Fitting a minibinder to a DUF192 protein

A phenylalanine juts from a helix of the DUF192 domain-containing protein from Methanococcus voltae, and a small helical binder is modelled wrapping around it. The site continues along that helix, over a loop and onto nearby strands.

The target sequence: MSNSNKDCFEDNYYKILDDNILNNEFPKVTIFDNLMENNVKNDINNNKTLKINGKNFKVLYASNFVDRALGLMFRDINYDEALVFKYIFRKIHVHTCFMKYPIYIIFLNDDKVVDFTYLKPWSTYQSKEYSNMMVEFKDASLKN

The starting binder, 78 residues long: MSLLNLLPLFRGFPSDDEDEEFFKAFAESVGFTLEEFKKNINQISDDELEEALEKYNFTEEQKEIIRKMFDELKKAAQ

Computed backbone of the complex, before any changes:
Amino acid sequence: MSNSNKDCFEDNYYKILDDNILNNEFPKVTIFDNLMENNVKNDINNNKTLKINGKNFKVLYASNFVDRALGLMFRDINYDEALVFKYIFRKIHVHTCFMKYPIYIIFLNDDKVVDFTYLKPWSTYQSKEYSNMMVEFKDASLKN
Amino acid sequence: MSLLNLLPLFRGFPSDDEDEEFFKAFAESVGFTLEEFKKNINQISDDELEEALEKYNFTEEQKEIIRKMFDELKKAAQ
Repeated sequence: MSNSNKDCFEDNYYKILDDNILNNEFPKVTIFDNLMENNVKNDINNNKTLKINGKNFKVLYASNFVDRALGLMFRDINYDEALVFKYIFRKIHVHTCFMKYPIYIIFLNDDKVVDFTYLKPWSTYQSKEYSNMMVEFKDASLKN
Repeated sequence: MSLLNLLPLFRGFPSDDEDEEFFKAFAESVGFTLEEFKKNINQISDDELEEALEKYNFTEEQKEIIRKMFDELKKAAQ
């Protein structure tokens, strides 16, 4: 009997993300930055949860100068975590220098996804549209 | 590509043209113009950097690479 339940779901999830990239389509994203106003208890707690194509991610913010400069360099995050950067509205330039794994990157204008890409380590990318938020997360289909 | 030049910075051999493109990419990833980044990098104290290095579980080798990177960025920003 196969242990393929996890592999099957993870592979399909990331295949859909890859198809989104190939077809210039965007994942569906919901983010709540401020749910501490005594709101309902659902799959988003403390305004730190991001849902991407139905999968929940814990939000980690890169808020101070040094944390933003370091990004994910030499760092690991869990496959259910996403690193979030907020910007003044601009085209966002990103690098993956010193990273140990590839990432998906979503660029948003407020709550609207405006660009989506997949970067291997030691790469650069500039968002195709002006954005004020960037979300980075790992490709869990590459576990093992 | 410009990001490959980071390795010489961390090992002491910067490339002038590729360093500038990396420096620009780095600045923009933080949310600054190149000039704003140059100003802010020179204002980072050693204590602030060390505090950030202790925040994550870097190895001592990784901490040293990051320290050297910030030193070289500060020098390049002069």

All structures here are computed, and every effect on binding is a prediction from how the modelled interface scores, not a measurement. Each variant mutates the binder and is compared with the working design, the best one so far.

What do A25->L and F58->Y do together? A25, in the first helix, rests on target H93, and loop residue F58 on target L70, F74 and R75. The variant scores above the start and becomes the working design. L25 keeps H93 and Y58 keeps F74. Leucine may cover the strand better, but either mutation could be responsible.

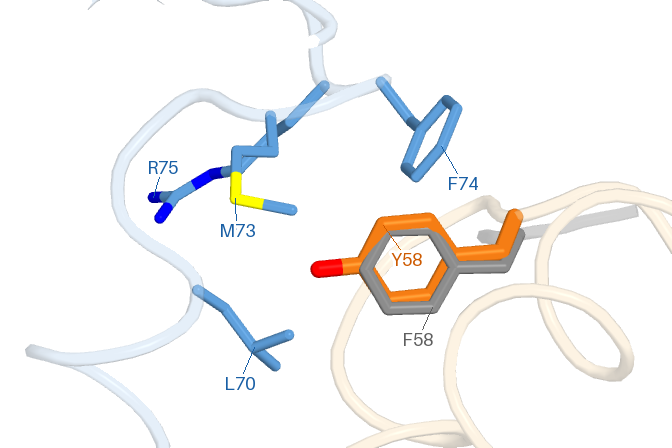
F58->Y near target L70, M73, F74 and R75, with the old side chain gray, the new one orange and the target blue. In every panel, a dashed line is a polar contact in that particular model; the description keeps to bonds found in a majority of the models.

How about F10->V, Q62->G, I65->K and M69->I? F10 has no lasting target contact; in the fourth helix, Q62 and I65 lean on target F74, and M69 on target M73. The set is predicted to be helpful and is kept. I69 meets target F74 and F98, and binder F70 gains target L70. Better nonpolar packing may outweigh K65 sitting near the like-charged target K100.

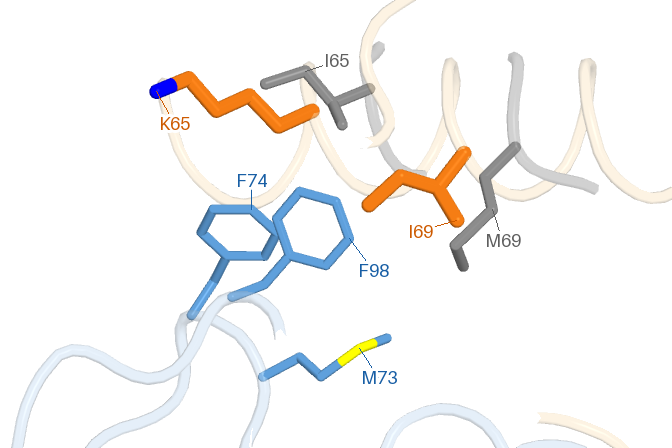
M69->I and I65->K beside target M73, F74 and F98.

What if L25->S joins Y58->F, G62->Q and K65->I? L25 now covers target H93, H95 and T124, while the other three sit by target F74. This scores far below the working design, with no reliable pose. Three mutations restore starting residues, so suspicion falls on the small, polar serine, though it is not isolated.

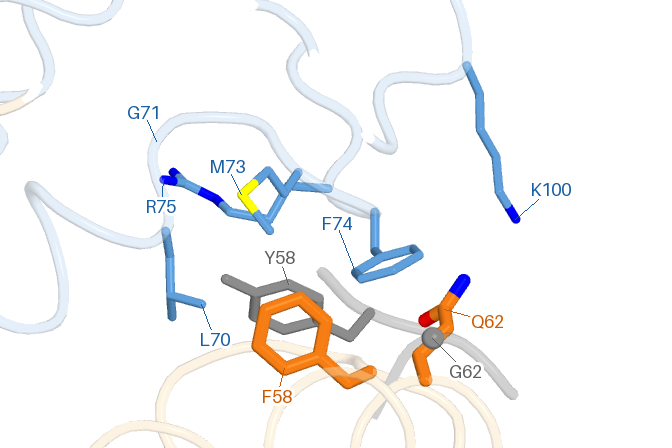
Y58->F and G62->Q by target L70, M73, F74 and R75.

Where do K55->R and F70->N lead? K55, in the third helix, forms a salt bridge with target D67, and F70 touches target L70. The pair is predicted to be very harmful, and the binder's placement becomes uncertain. Arginine preserves the charge, so losing the nonpolar ring seems the likelier cause.

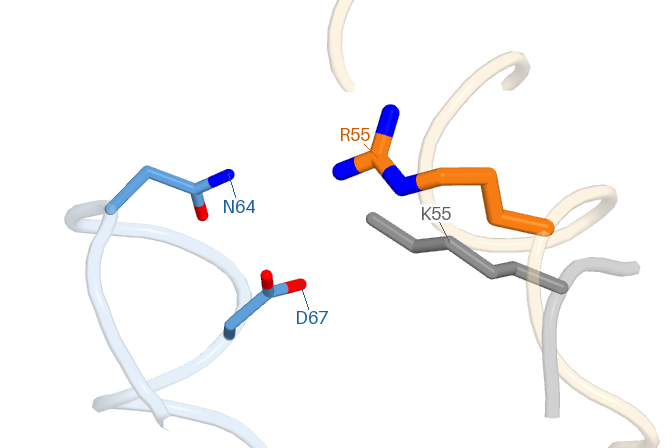
K55->R near target N64 and D67.

What comes of F26->W, F32->Y, F37->I and I41->L? F26 lies against target M73 and H95, and the others surround target F65, the jutting phenylalanine. The variant scores below the working design. Those three still touch F65, but W26 shifts to target A69, hydrogen bonding to its backbone, and L25 loses target H95. Tryptophan's bulk may nudge the first helix away.

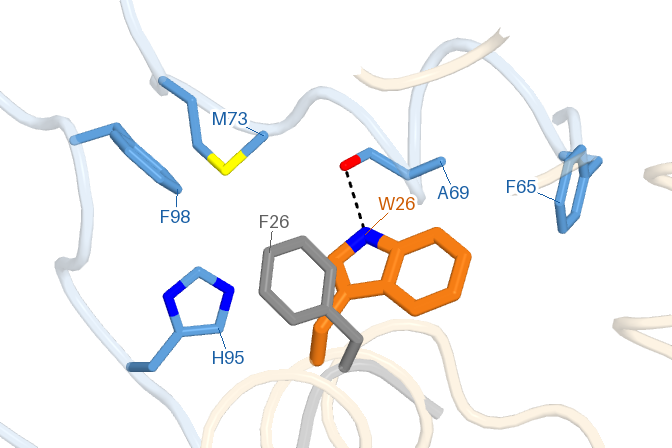
F26->W among target F65, A69, M73, H95 and F98.

How do F32->W and Y56->K fare? Both sit in loops, F32 against target F65, and Y56 hydrogen bonding to target D67 while lying against it and R75. The result scores far below the working design, without a dependable pose. Lysine could be repelled by R75, or tryptophan could crowd F65.

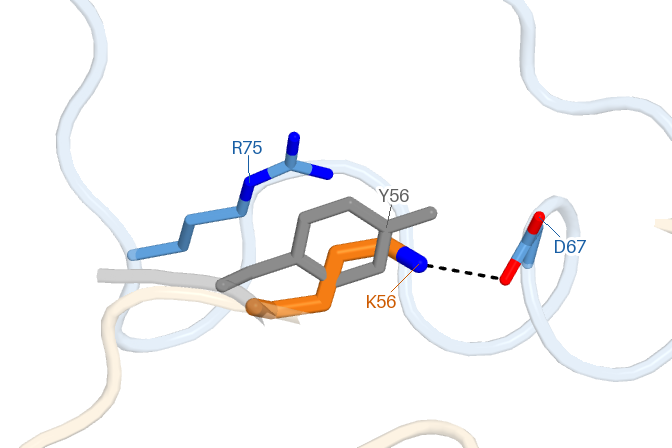
Y56->K beside target D67 and R75.

What about L6->K, F22->H, L25->F and N57->A? L6 grazes target W122, F22 grazes target C97, and N57 brushes target F74, R75 and D76; L25 covers the strands. The combination is predicted to be very harmful, and no convincing complex emerges. Two nonpolar side chains turn polar and position 25 grows, any of which might disturb the fit.

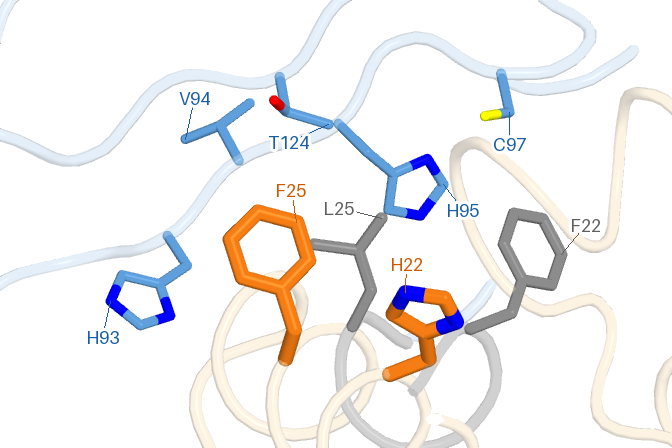
L25->F and F22->H near target H93, H95, C97 and T124.

What does I44->L do alone? This loop isoleucine touches target F65 and V66. The mutation scores above the working design and is carried forward. L44 keeps only V66, while binder V30 picks up target F65 and binder F70 reaches target A69. Moving the side chain's branch point probably lets its neighbours settle against the target helix.

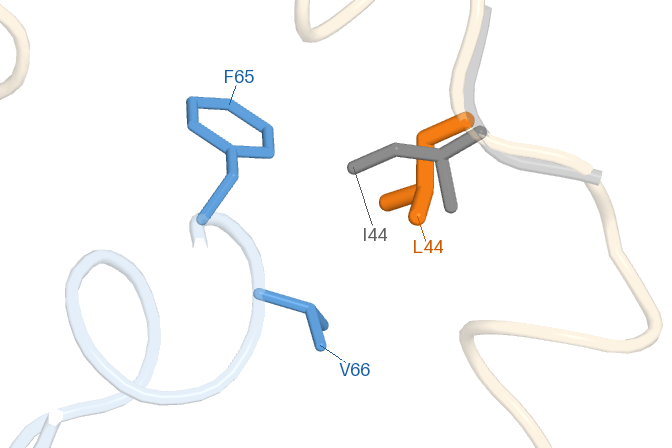
I44->L next to target F65 and V66.

What follows from E28->D, L44->F, Y58->G and I69->V? E28 hydrogen bonds to target H93, L44 touches target V66, Y58 lies on target F74 and R75, and I69 on target F74 and F98. The variant scores far below the working design and has no trustworthy pose. Shorter side chains may lose H93 and uncover F74, and F44 may be too large.

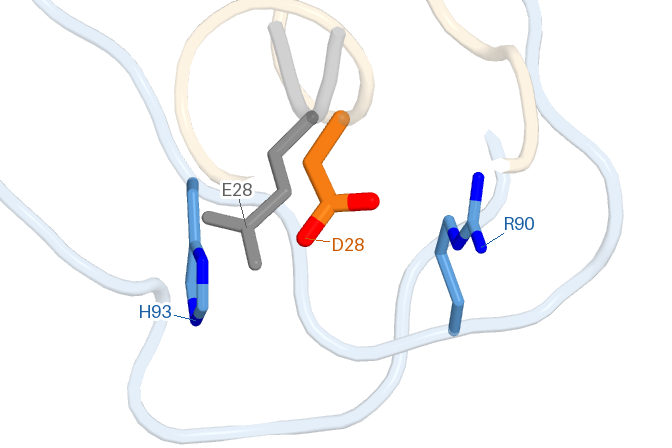
E28->D near target R90 and H93.

How does S29->E do by itself? S29, in the first helix, makes a backbone hydrogen bond to target Y87. The mutation is predicted to be very harmful. Yet E29 keeps that bond, touches target V94 and H95, and hydrogen bonds to H95. It also approaches the negative target E136, a cost that may outweigh those contacts in these surroundings.

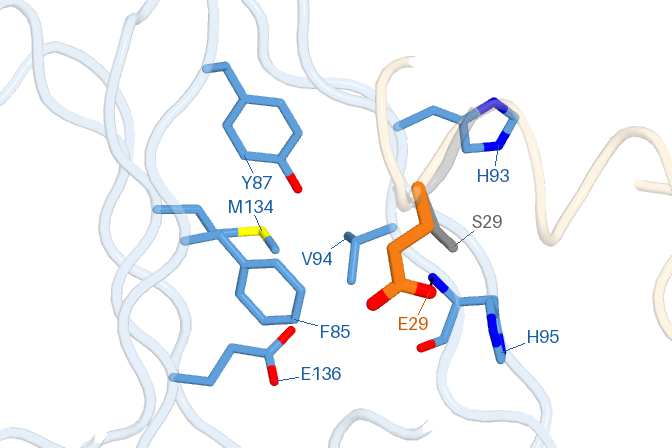
S29->E among target Y87, V94, H95 and E136.

And S29->E together with F26->M? S29 still bonds to target Y87, and F26 rests on target M73 and H95. The pair is predicted to be harmless, scoring about level with the working design, which stays. M26 moves to target A69, and E29 lies against target F85 and H95. E136 remains close, so flexible methionine probably offsets the penalty by giving glutamate room.

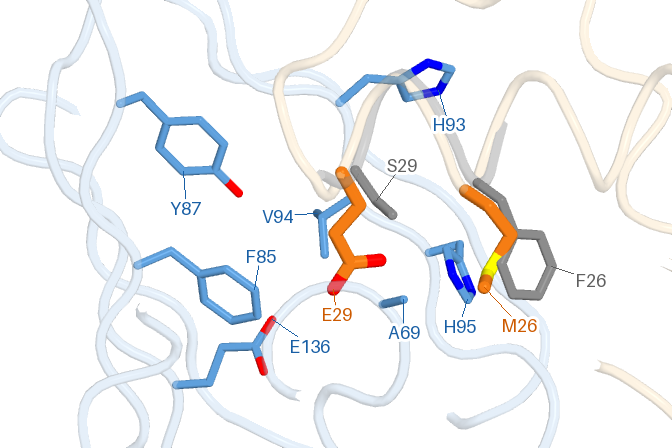
S29->E and F26->M near target A69, F85, Y87 and H95.

What happens with N5->D, F26->M, S29->E and V30->A? Besides the pair just described, N5 has no persistent target contact, while V30 touches target F65, R68 and A69 and makes a backbone hydrogen bond to R68. This scores above the working design, and all four are kept. A30 retains R68, E29 adds a bond between its backbone and target H93's, and binder F22 and F37 gain target M73 and A69 respectively. Alanine may let the helix sit closer, though D5 could contribute.

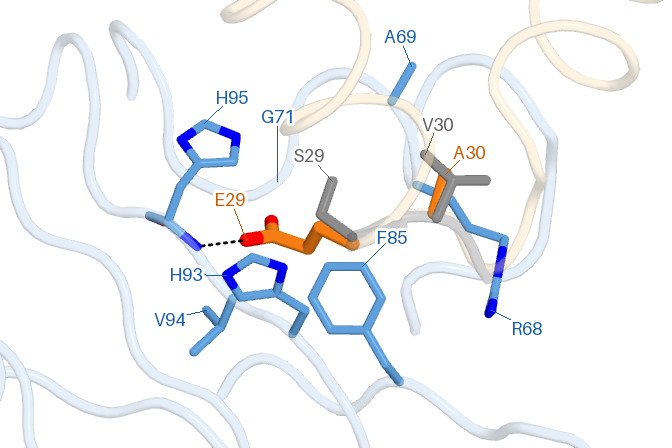
S29->E and V30->A by target R68, A69, F85, H93 and H95.

What is the effect of L7->Q, L25->F, F37->E and K65->Q? L7 touches target W122, L25 the strands, F37 target F65 and A69, and K65 target F74. The variant scores far below the working design. Q7 loses W122 and E37 loses A69, while F25 adds target V94 and Q65 keeps F74. Putting polar groups against nonpolar surface is a plausible cause.

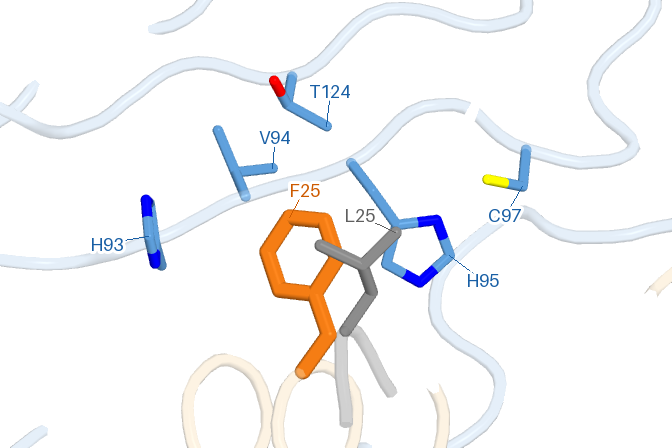
L25->F against target H93, V94, H95 and T124.

What of E29->D with Y56->Q? E29 is lodged against target F85, V94 and H95, and Y56 bridges target D67 and R75. The pair is predicted to be harmless but no better, and is not kept. D29 loses F85 but retains the hydrogen bonds. Q56 bonds to both D67 and R75, perhaps compensating for K55 losing its salt bridge.

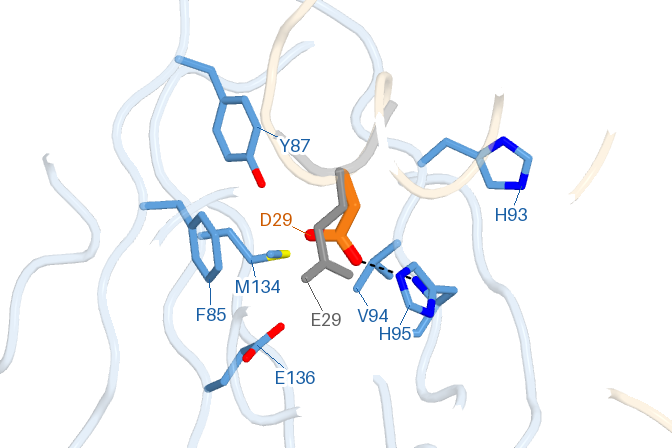
E29->D among target F85, Y87, H93, H95 and E136.

How do M26->I and E29->L play out? M26 touches target A69, and E29 hydrogen bonds to target Y87, H93 and H95. They score far below the working design, with no settled pose. Leucine's side chain cannot hydrogen bond, and branched isoleucine may lack methionine's give.

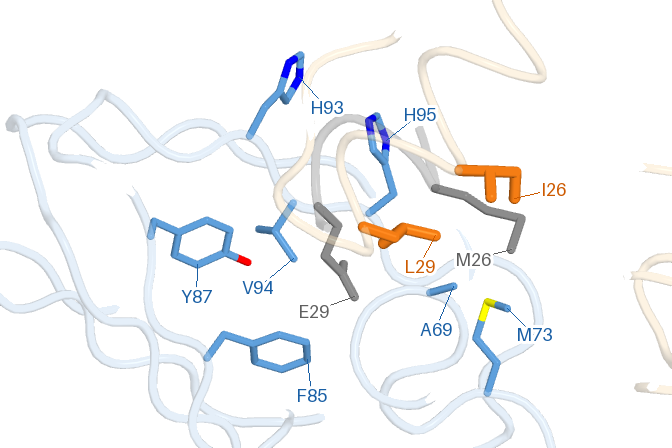
E29->L and M26->I near target A69, M73, Y87 and H95.

What results from P8->I and F22->E? P8, in a loop, skims target F98, and F22 nestles against target M73, C97 and F98. The pair is predicted to be very harmful, leaving the pose unclear. A charge probably suits that greasy patch poorly, though losing proline could also reshape the loop.

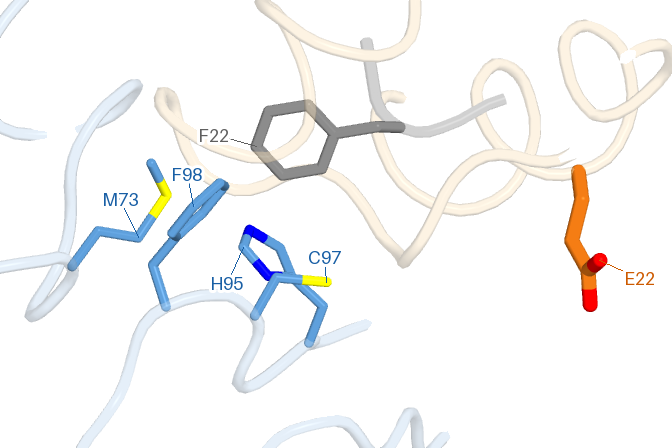
F22->E, laid onto the earlier design's pose, beside target M73, H95, C97 and F98.

Where do A30->N and Y56->V land? A30 sits against target R68, and Y56 against target D67 and R75. The variant scores far below the working design and cannot be placed reliably. Valine gives up the side-chain hydrogen bond that tyrosine and glutamine both make, and asparagine may fit poorly beside R68.

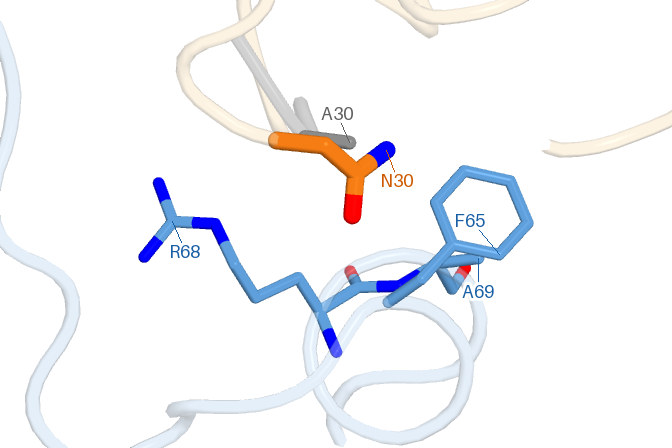
A30->N near target F65, R68 and A69.

The best design is the one that takes in N5->D, F26->M, S29->E and V30->A on top of the mutations kept earlier. It scores far above the start, with a confidently predicted interface.

Its sequence: MSLLDLLPLVRGFPSDDEDEEFFKLMAEEAGFTLEEFKKNINQLSDDELEEALEKYNYTEEGKEKIRKIFDELKKAAQ

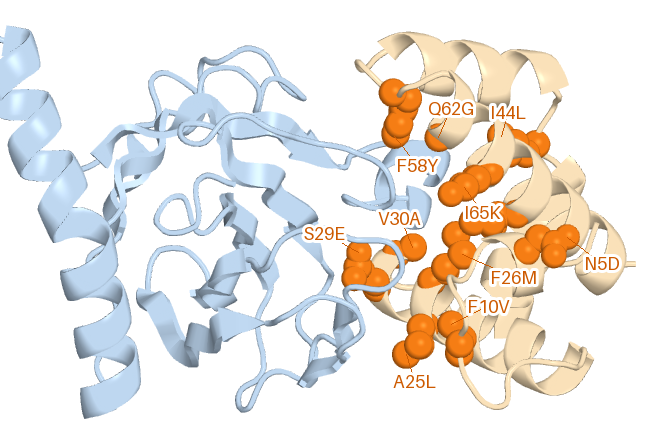
The final complex, with the target pale blue, the binder pale orange and side chains that differ from the start as orange spheres.

The predictions favor nonpolar cover for the target's exposed hydrophobic residues: binder F32, F37 and I41 around target F65, binder L44 on target V66, and binder F22 against target M73, C97 and F98. Binder Y58, I66, I69 and F70 cover the stretch around target L70 and F74. Target D67 and R75 appear to want a hydrogen-bonding side chain at binder position 56, tyrosine or possibly glutamine.

Along the target's strands, the predictions favor binder L25 and E28 at H93, and an acidic residue at position 29 only with accommodating neighbours, here flexible M26 and small A30. They argue against E29 beside F26, and, less firmly because those mutations come in groups, against bulkier rings at positions 25, 26 and 32 or polar replacements at 22, 37 and 70.